Side chains at the interface of a minibinder and a bacterial metallopeptidase

Our target is a bacterial metallopeptidase family protein: MPIVPGQSGPRPAWYRRLPPALRRVAAASDRVPTLPLNAGPSLRALVARLPSALATGRPGPVQVVAQELAEGICRALGVPPVVVRVERRRPPLHGGELQGLYEATDRRSRPRVTVWMLTAKRGQVVAYRTFLRTLLHELCHHLDYDLLRLRDSLHTQGFYQRESSLFHALDAGRVDAPTSIEG

Our starting design is a 90-residue minibinder: MSKEEELEKLGDELKEILVERLQKLAKEKGLEEYLNINVGPASVYVPLFDEDGDVIFFAGVDVKYRAKTKEEVKRLFEELYEEVEEELNR

Structure prediction before any mutation:
Amino acid sequence: MPIVPGQSGPRPAWYRRLPPALRRVAAASDRVPTLPLNAGPSLRALVARLPSALATGRPGPVQVVAQELAEGICRALGVPPVVVRVERRRPPLHGGELQGLYEATDRRSRPRVTVWMLTAKRGQVVAYRTFLRTLLHELCHHLDYDLLRLRDSLHTQGFYQRESSLFHALDAGRVDAPTSIEG
Amino acid sequence: MSKEEELEKLGDELKEILVERLQKLAKEKGLEEYLNINVGPASVYVPLFDEDGDVIFFAGVDVKYRAKTKEEVKRLFEELYEEVEEELNR
Repeated sequence: MPIVPGQSGPRPAWYRRLPPALRRVAAASDRVPTLPLNAGPSLRALVARLPSALATGRPGPVQVVAQELAEGICRALGVPPVVVRVERRRPPLHGGELQGLYEATDRRSRPRVTVWMLTAKRGQVVAYRTFLRTLLHELCHHLDYDLLRLRDSLHTQGFYQRESSLFHALDAGRVDAPTSIEG
Repeated sequence: MSKEEELEKLGDELKEILVERLQKLAKEKGLEEYLNINVGPASVYVPLFDEDGDVIFFAGVDVKYRAKTKEEVKRLFEELYEEVEEELNR
């Protein structure tokens, strides 16, 4: 069961200032704190390949792993896949640094997730945790629309709880199952 | 240009300043891998994750529903920064 210890009070209060229709979307989003991803060996093996792929400094190897990972997650959750693109350098921003982007272009097109693998200022390869969390963040927008059927994908507490639940399922270092010797 | 589009453009420069300040703060605290900055056309959200990947704090603002002027946008972004700074200094 995911716990969010830093969320002890009503912060931020922006939920309550949304128009009523969007408050209903936020409430629906917050009712789903986890996603039912049971990451098997194949998904965990893909995650394990990310550090080596990132170390190449090349988007091609990273994109292969990221695309396969996203497809595996979508398949396990029963939604259509997205197209994943990994690029070295994000374009100049008109507001805020983004390490990823989700684009639902129209209802007939497959959504696209872009993740940039280099930091904006130094052109250094992003850390493994940053890359994985960014990929999952953008994928959670897709899941908000296609799995949860939300009209908008708001950055709610539930959104981040779901992102964290995917991260836990995929990052094998989170699994604390005891190793027992029987008989 | 719609009112909503006008506010988004008005906030672009202020968003860049806010993001740079938040990134500097995260670097000073050694939290670059744990503090994320999520930016939308009229919004900034700042989740903080622990080493296990659990979200342990988040703050954010969506000026689309909270602000009519550049000064109000500036105030909301400053309040967001202060909220994050206070949390990271705990």

The site combines target helices, carrying W14, R17, R133, H137 and Y160, with loops that include H94 to L98 and L154 to T156. All the structures and binding effects we discuss are computed, and none is measured. Each mutant is made from the best design so far and compared with it.

Does F49K reduce binding to the target? Yes, predicted binding falls sharply. F49, on the binder's second strand, lies against target R133, and with lysine there is no reliable model of the complex. A positive charge probably sits poorly beside that arginine, so we keep the starting design.

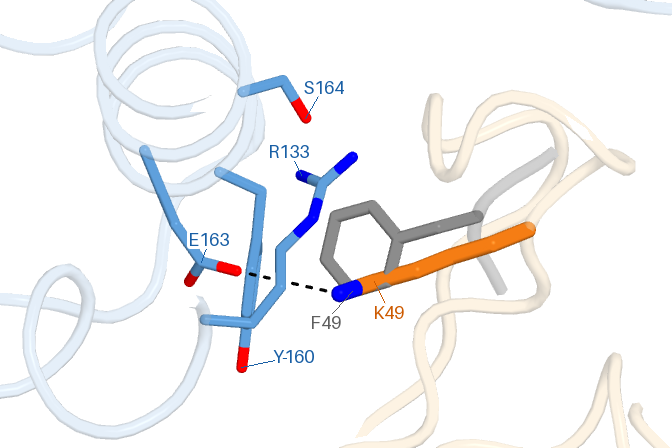
F49K beside target R133 and Y160, with the old side chain gray, the new one orange and target residues blue. The close-ups each come from a single predicted structure, whose polar contacts are dashed; the discussion ignores those that don't recur across predictions.

Would a mutant with N38F and D54P be preferred for engaging the target? No, the starting design is predicted to bind far better. Binder N38, on the first strand, touches target H137 and hydrogen-bonds to Y160, while binder loop residue D54 grazes target S164 and H168. The mutant finds no convincing placement. Phenylalanine cannot make that hydrogen bond and proline restricts the backbone, but we cannot divide the blame.

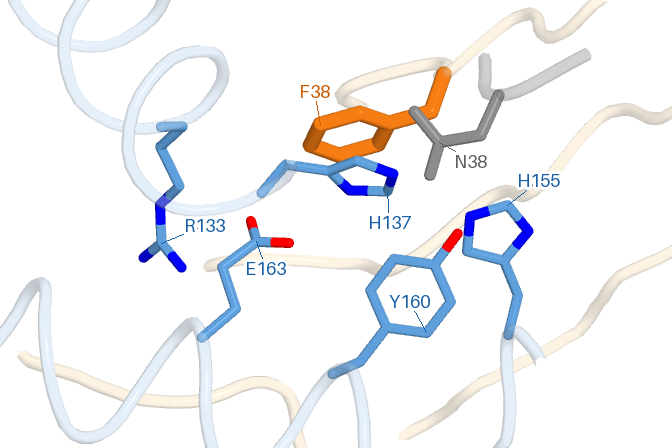
N38F near target H137, H155 and Y160.

Does D54K make a better or a worse binder? Neither; predicted binding stays comparable. The lysine still brushes target S164 but leaves H168. The binder shifts, losing the backbone hydrogen bond from G53 to target R133 and the contact of F58 with target Q157. The charge here seems to matter little, and we keep aspartate.

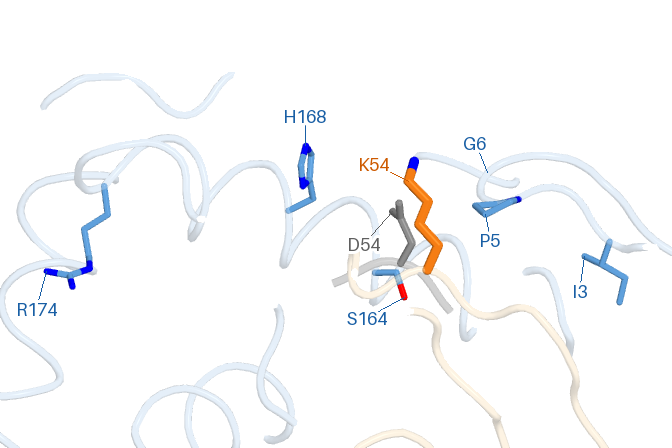
D54K near target S164, H168 and R174.

Up, down or flat: binding after K27E with Y65Q? Up, by prediction. On the binder's first helix, K27 has no lasting partner, whereas E27 forms a salt bridge with target R122. In a binder loop, Y65 rests on target L18, P19 and L22, whereas Q65 only skims L18 and L154. The binder repositions, bringing its V19 onto target L98 while its D12 leaves H94 and its R66 leaves R17. We cannot credit either substitution alone, and both go forward.

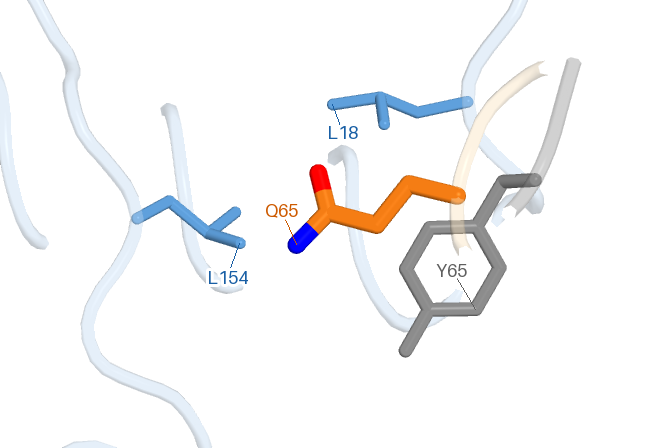
Y65Q near target L18 and L154, with the old binder laid onto the new pose.

Which way does affinity move with V39I and F49K? Steeply downward in the prediction. Binder V39, on the first strand, sits against target G96 and E97, and the mutant yields no trustworthy complex. Since F49K was so damaging alone, it is the likely cause, and V39I remains unjudged. We keep neither.

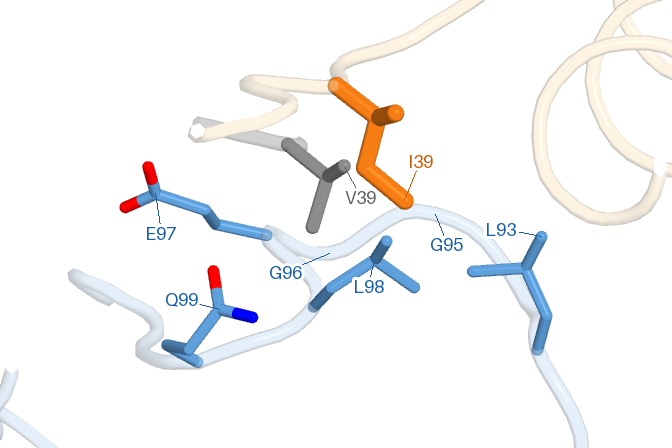
V39I near target G96, E97 and L98.

Does D50L weaken binding? Yes, the predicted loss is large. D50, in a binder loop, only grazes target R129, yet the leucine mutant cannot be placed with confidence. So faint a contact does not explain the result. Perhaps aspartate helps shape the loop, as it often does in turns.

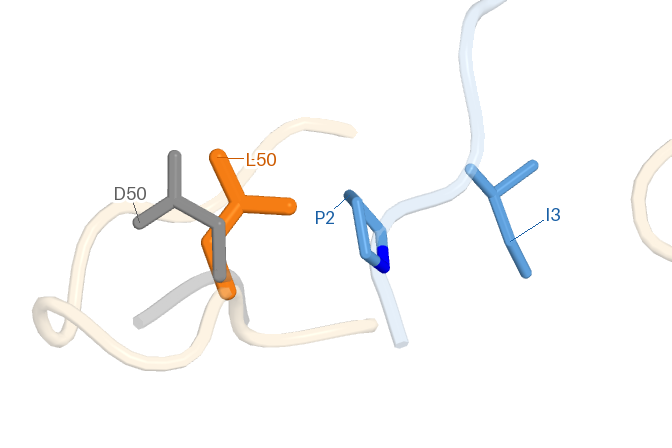
D50L near target P2 and I3.

Would G40S be preferred over the best design so far? No, the glycine version is expected to bind better. G40, on the binder's first strand, lightly touches target G96. Serine holds no steady contact, and the bridge from binder E27 to target R122 disappears. The position may have little room for a side chain.

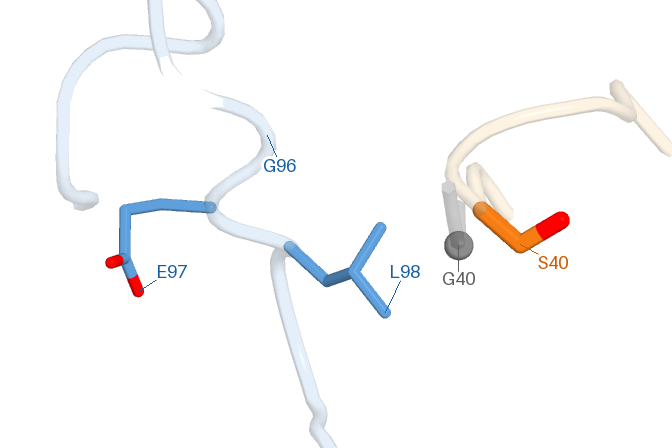
G40S near target G96, E97 and L98.

Is the binder better or worse with N38H? Worse, as modelled. Histidine keeps the contact with target H137 but loses the hydrogen bond to Y160. This suggests that the asparagine amide has a reach and geometry the ring cannot match, and N38 stays.

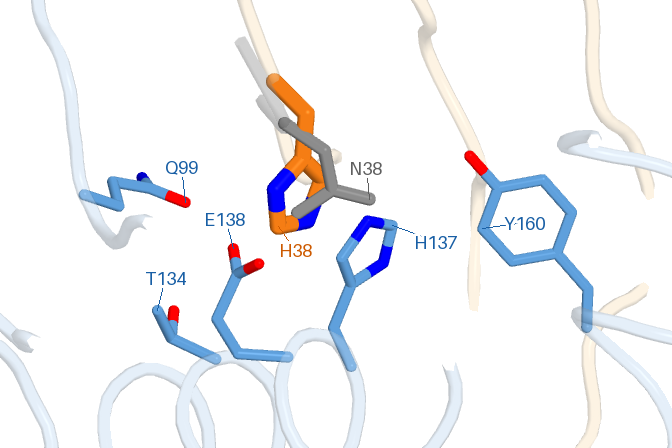
N38H near target H137, E138 and Y160.

Up, down or flat after F58H? Flat, in predicted binding. F58, on the binder's third strand, nestles against target P12, T156, Q157 and Y160. Histidine keeps these neighbors, adds W14 and hydrogen-bonds to the Q157 backbone. The site apparently tolerates a polar group, but added contacts need not bring a gain, and we do not carry this substitution forward.

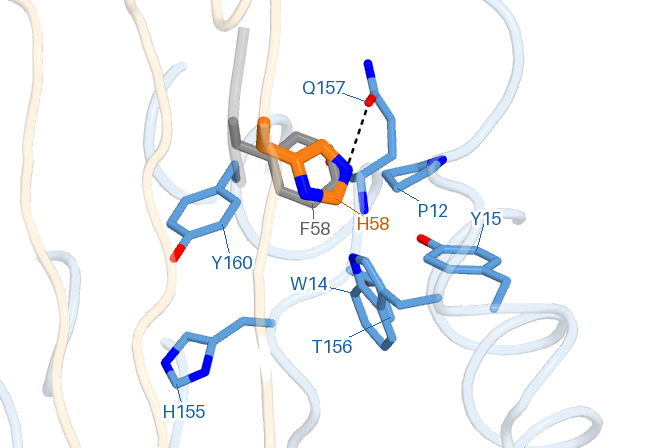
F58H among target P12, W14, T156, Q157 and Y160.

Where does affinity go with Y45Q? Downward, the calculation says. Tyrosine and glutamine both touch target H155 from the binder's second strand, but the mutant loses binder V19's contact with target L98 and binder N38's hydrogen bond to target Y160. The broad ring may help seat the binder as a whole, and we retain it.

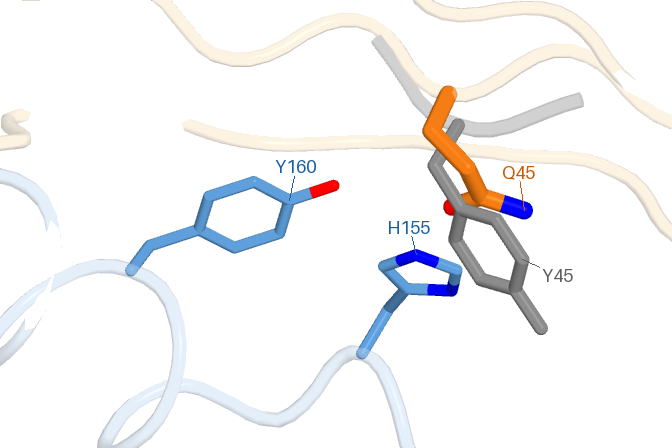
Y45Q near target H155 and Y160.

Does E32D reduce binding? No, predicted binding holds. E32, in a binder loop, just reaches target T130, and the shorter aspartate has no steady partner. The bridge from binder E27 to target R122 also goes, so it is probably dispensable and unlikely to explain G40S alone. We stay with E32.

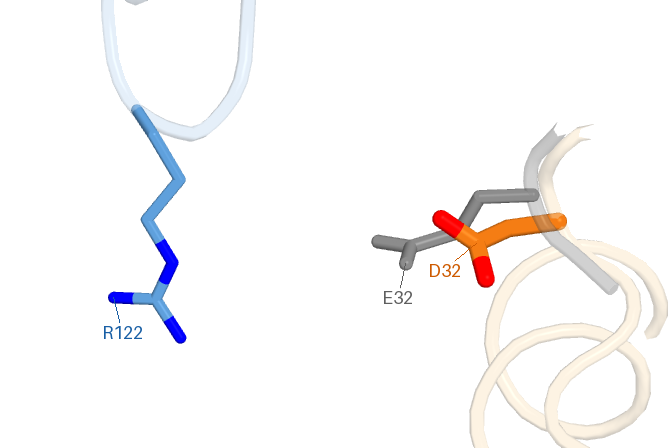
E32D shown with target R122.

Would the F58N mutant be preferred for engaging the target? Yes, it is predicted to bind better. Asparagine stays against target P12 and Y160, gives up T156 and Q157, and hydrogen-bonds to the H155 backbone. The binder shifts, so that its F49 meets target Y160 and its L76 meets R17. Meanwhile binder E33 leaves target A127, and binder E51 and V55 lose backbone hydrogen bonds to target R129 and S164. Since histidine brought no gain, the smaller amide's fit and the new seating probably matter more than polarity alone. F58N goes forward.

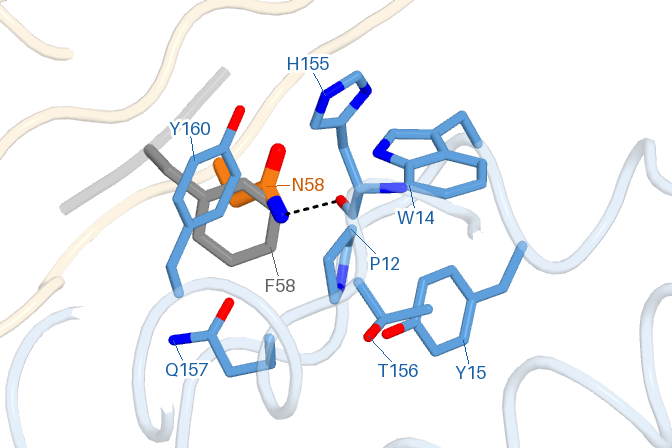
F58N among target P12, W14, H155 and Y160.

Does E16A give us a better or a worse binder? A worse one, by prediction. E16, on the binder's first helix, leans on target H94, whereas alanine only brushes G96. Binder L76 leaves target R17, and a new salt bridge from binder E27 to target K121 does not compensate. The longer side chain seems useful for reaching this target loop, and E16 stays.

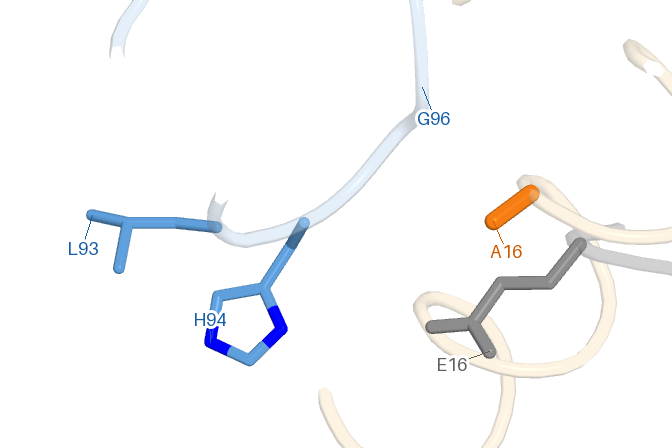
E16A near target L93, H94 and G96.

Up, down or flat: binding after R66Q? Up, as computed. In the best design so far, binder loop residue R66 lies against target W14 and R17. Glutamine loses W14 but stays on R17, plausibly relieving repulsion between positive charges. We carry R66Q forward.

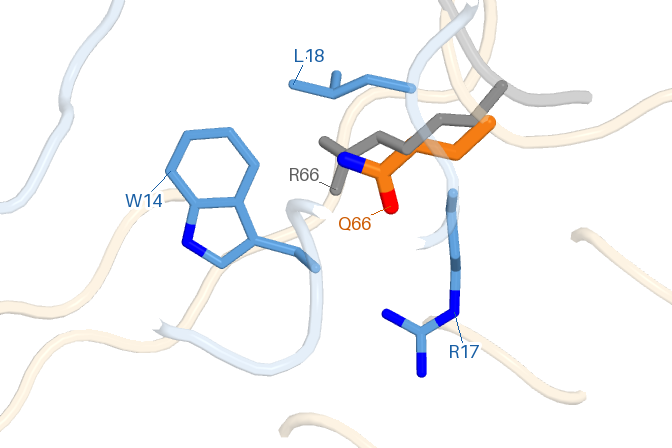
R66Q near target W14, R17 and L18.

In which direction does affinity move with N36P and L76F? Upward, in the prediction. Binder loop position 36 makes no lasting target contact with either side chain. On the binder's second helix, phenylalanine meets target R17 as leucine did, while binder Q65 loses its contact with target L18. An aromatic face may suit the arginine better, and proline may stiffen the loop, but their effects are not separated. Both are kept.

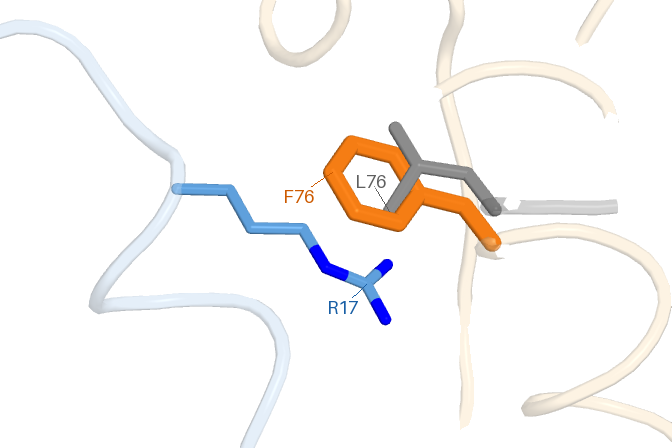
L76F beside target R17.

The best design overall carries K27E, N36P, F58N, Y65Q, R66Q and L76F. Its interface is modelled with confidence, and it is predicted to bind far better than the start.

Its sequence is: MSKEEELEKLGDELKEILVERLQKLAEEKGLEEYLPINVGPASVYVPLFDEDGDVIFNAGVDVKQQAKTKEEVKRFFEELYEEVEEELNR

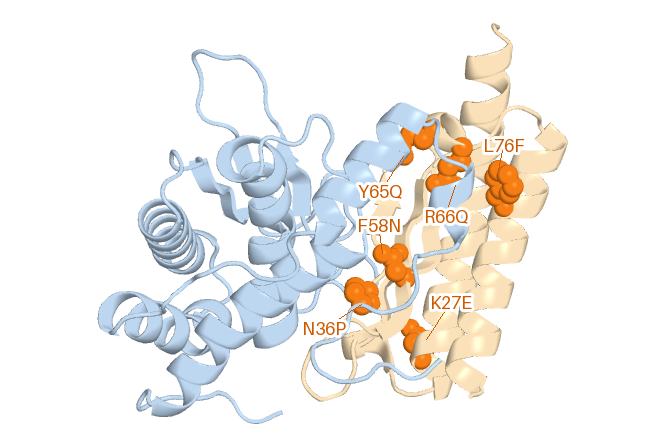
The final complex, with the target pale blue, the binder pale orange and side chains that differ from the start as orange spheres.

So what does this target want from a binder? Around target H137, H155 and Y160, the predictions favor small amides at binder positions 38 and 58, placed to make hydrogen bonds, and aromatic rings at 45 and 49. Binder P47 and V55 add packing against target Y160, and binder I37 and V39 cover target L98, though no mutant isolates their roles. Around target R17, the favored design offers neutral Q66, aromatic F76 and a salt bridge from E79, with only Q66 tested alone.

The predictions also favor keeping the binder's long E16, small G40 and loop residue D50, and they tolerate the substitutions D54K and E32D. They argue against placing a positive charge beside target R133 or R17, and against assuming that a residue with little target contact is free to change.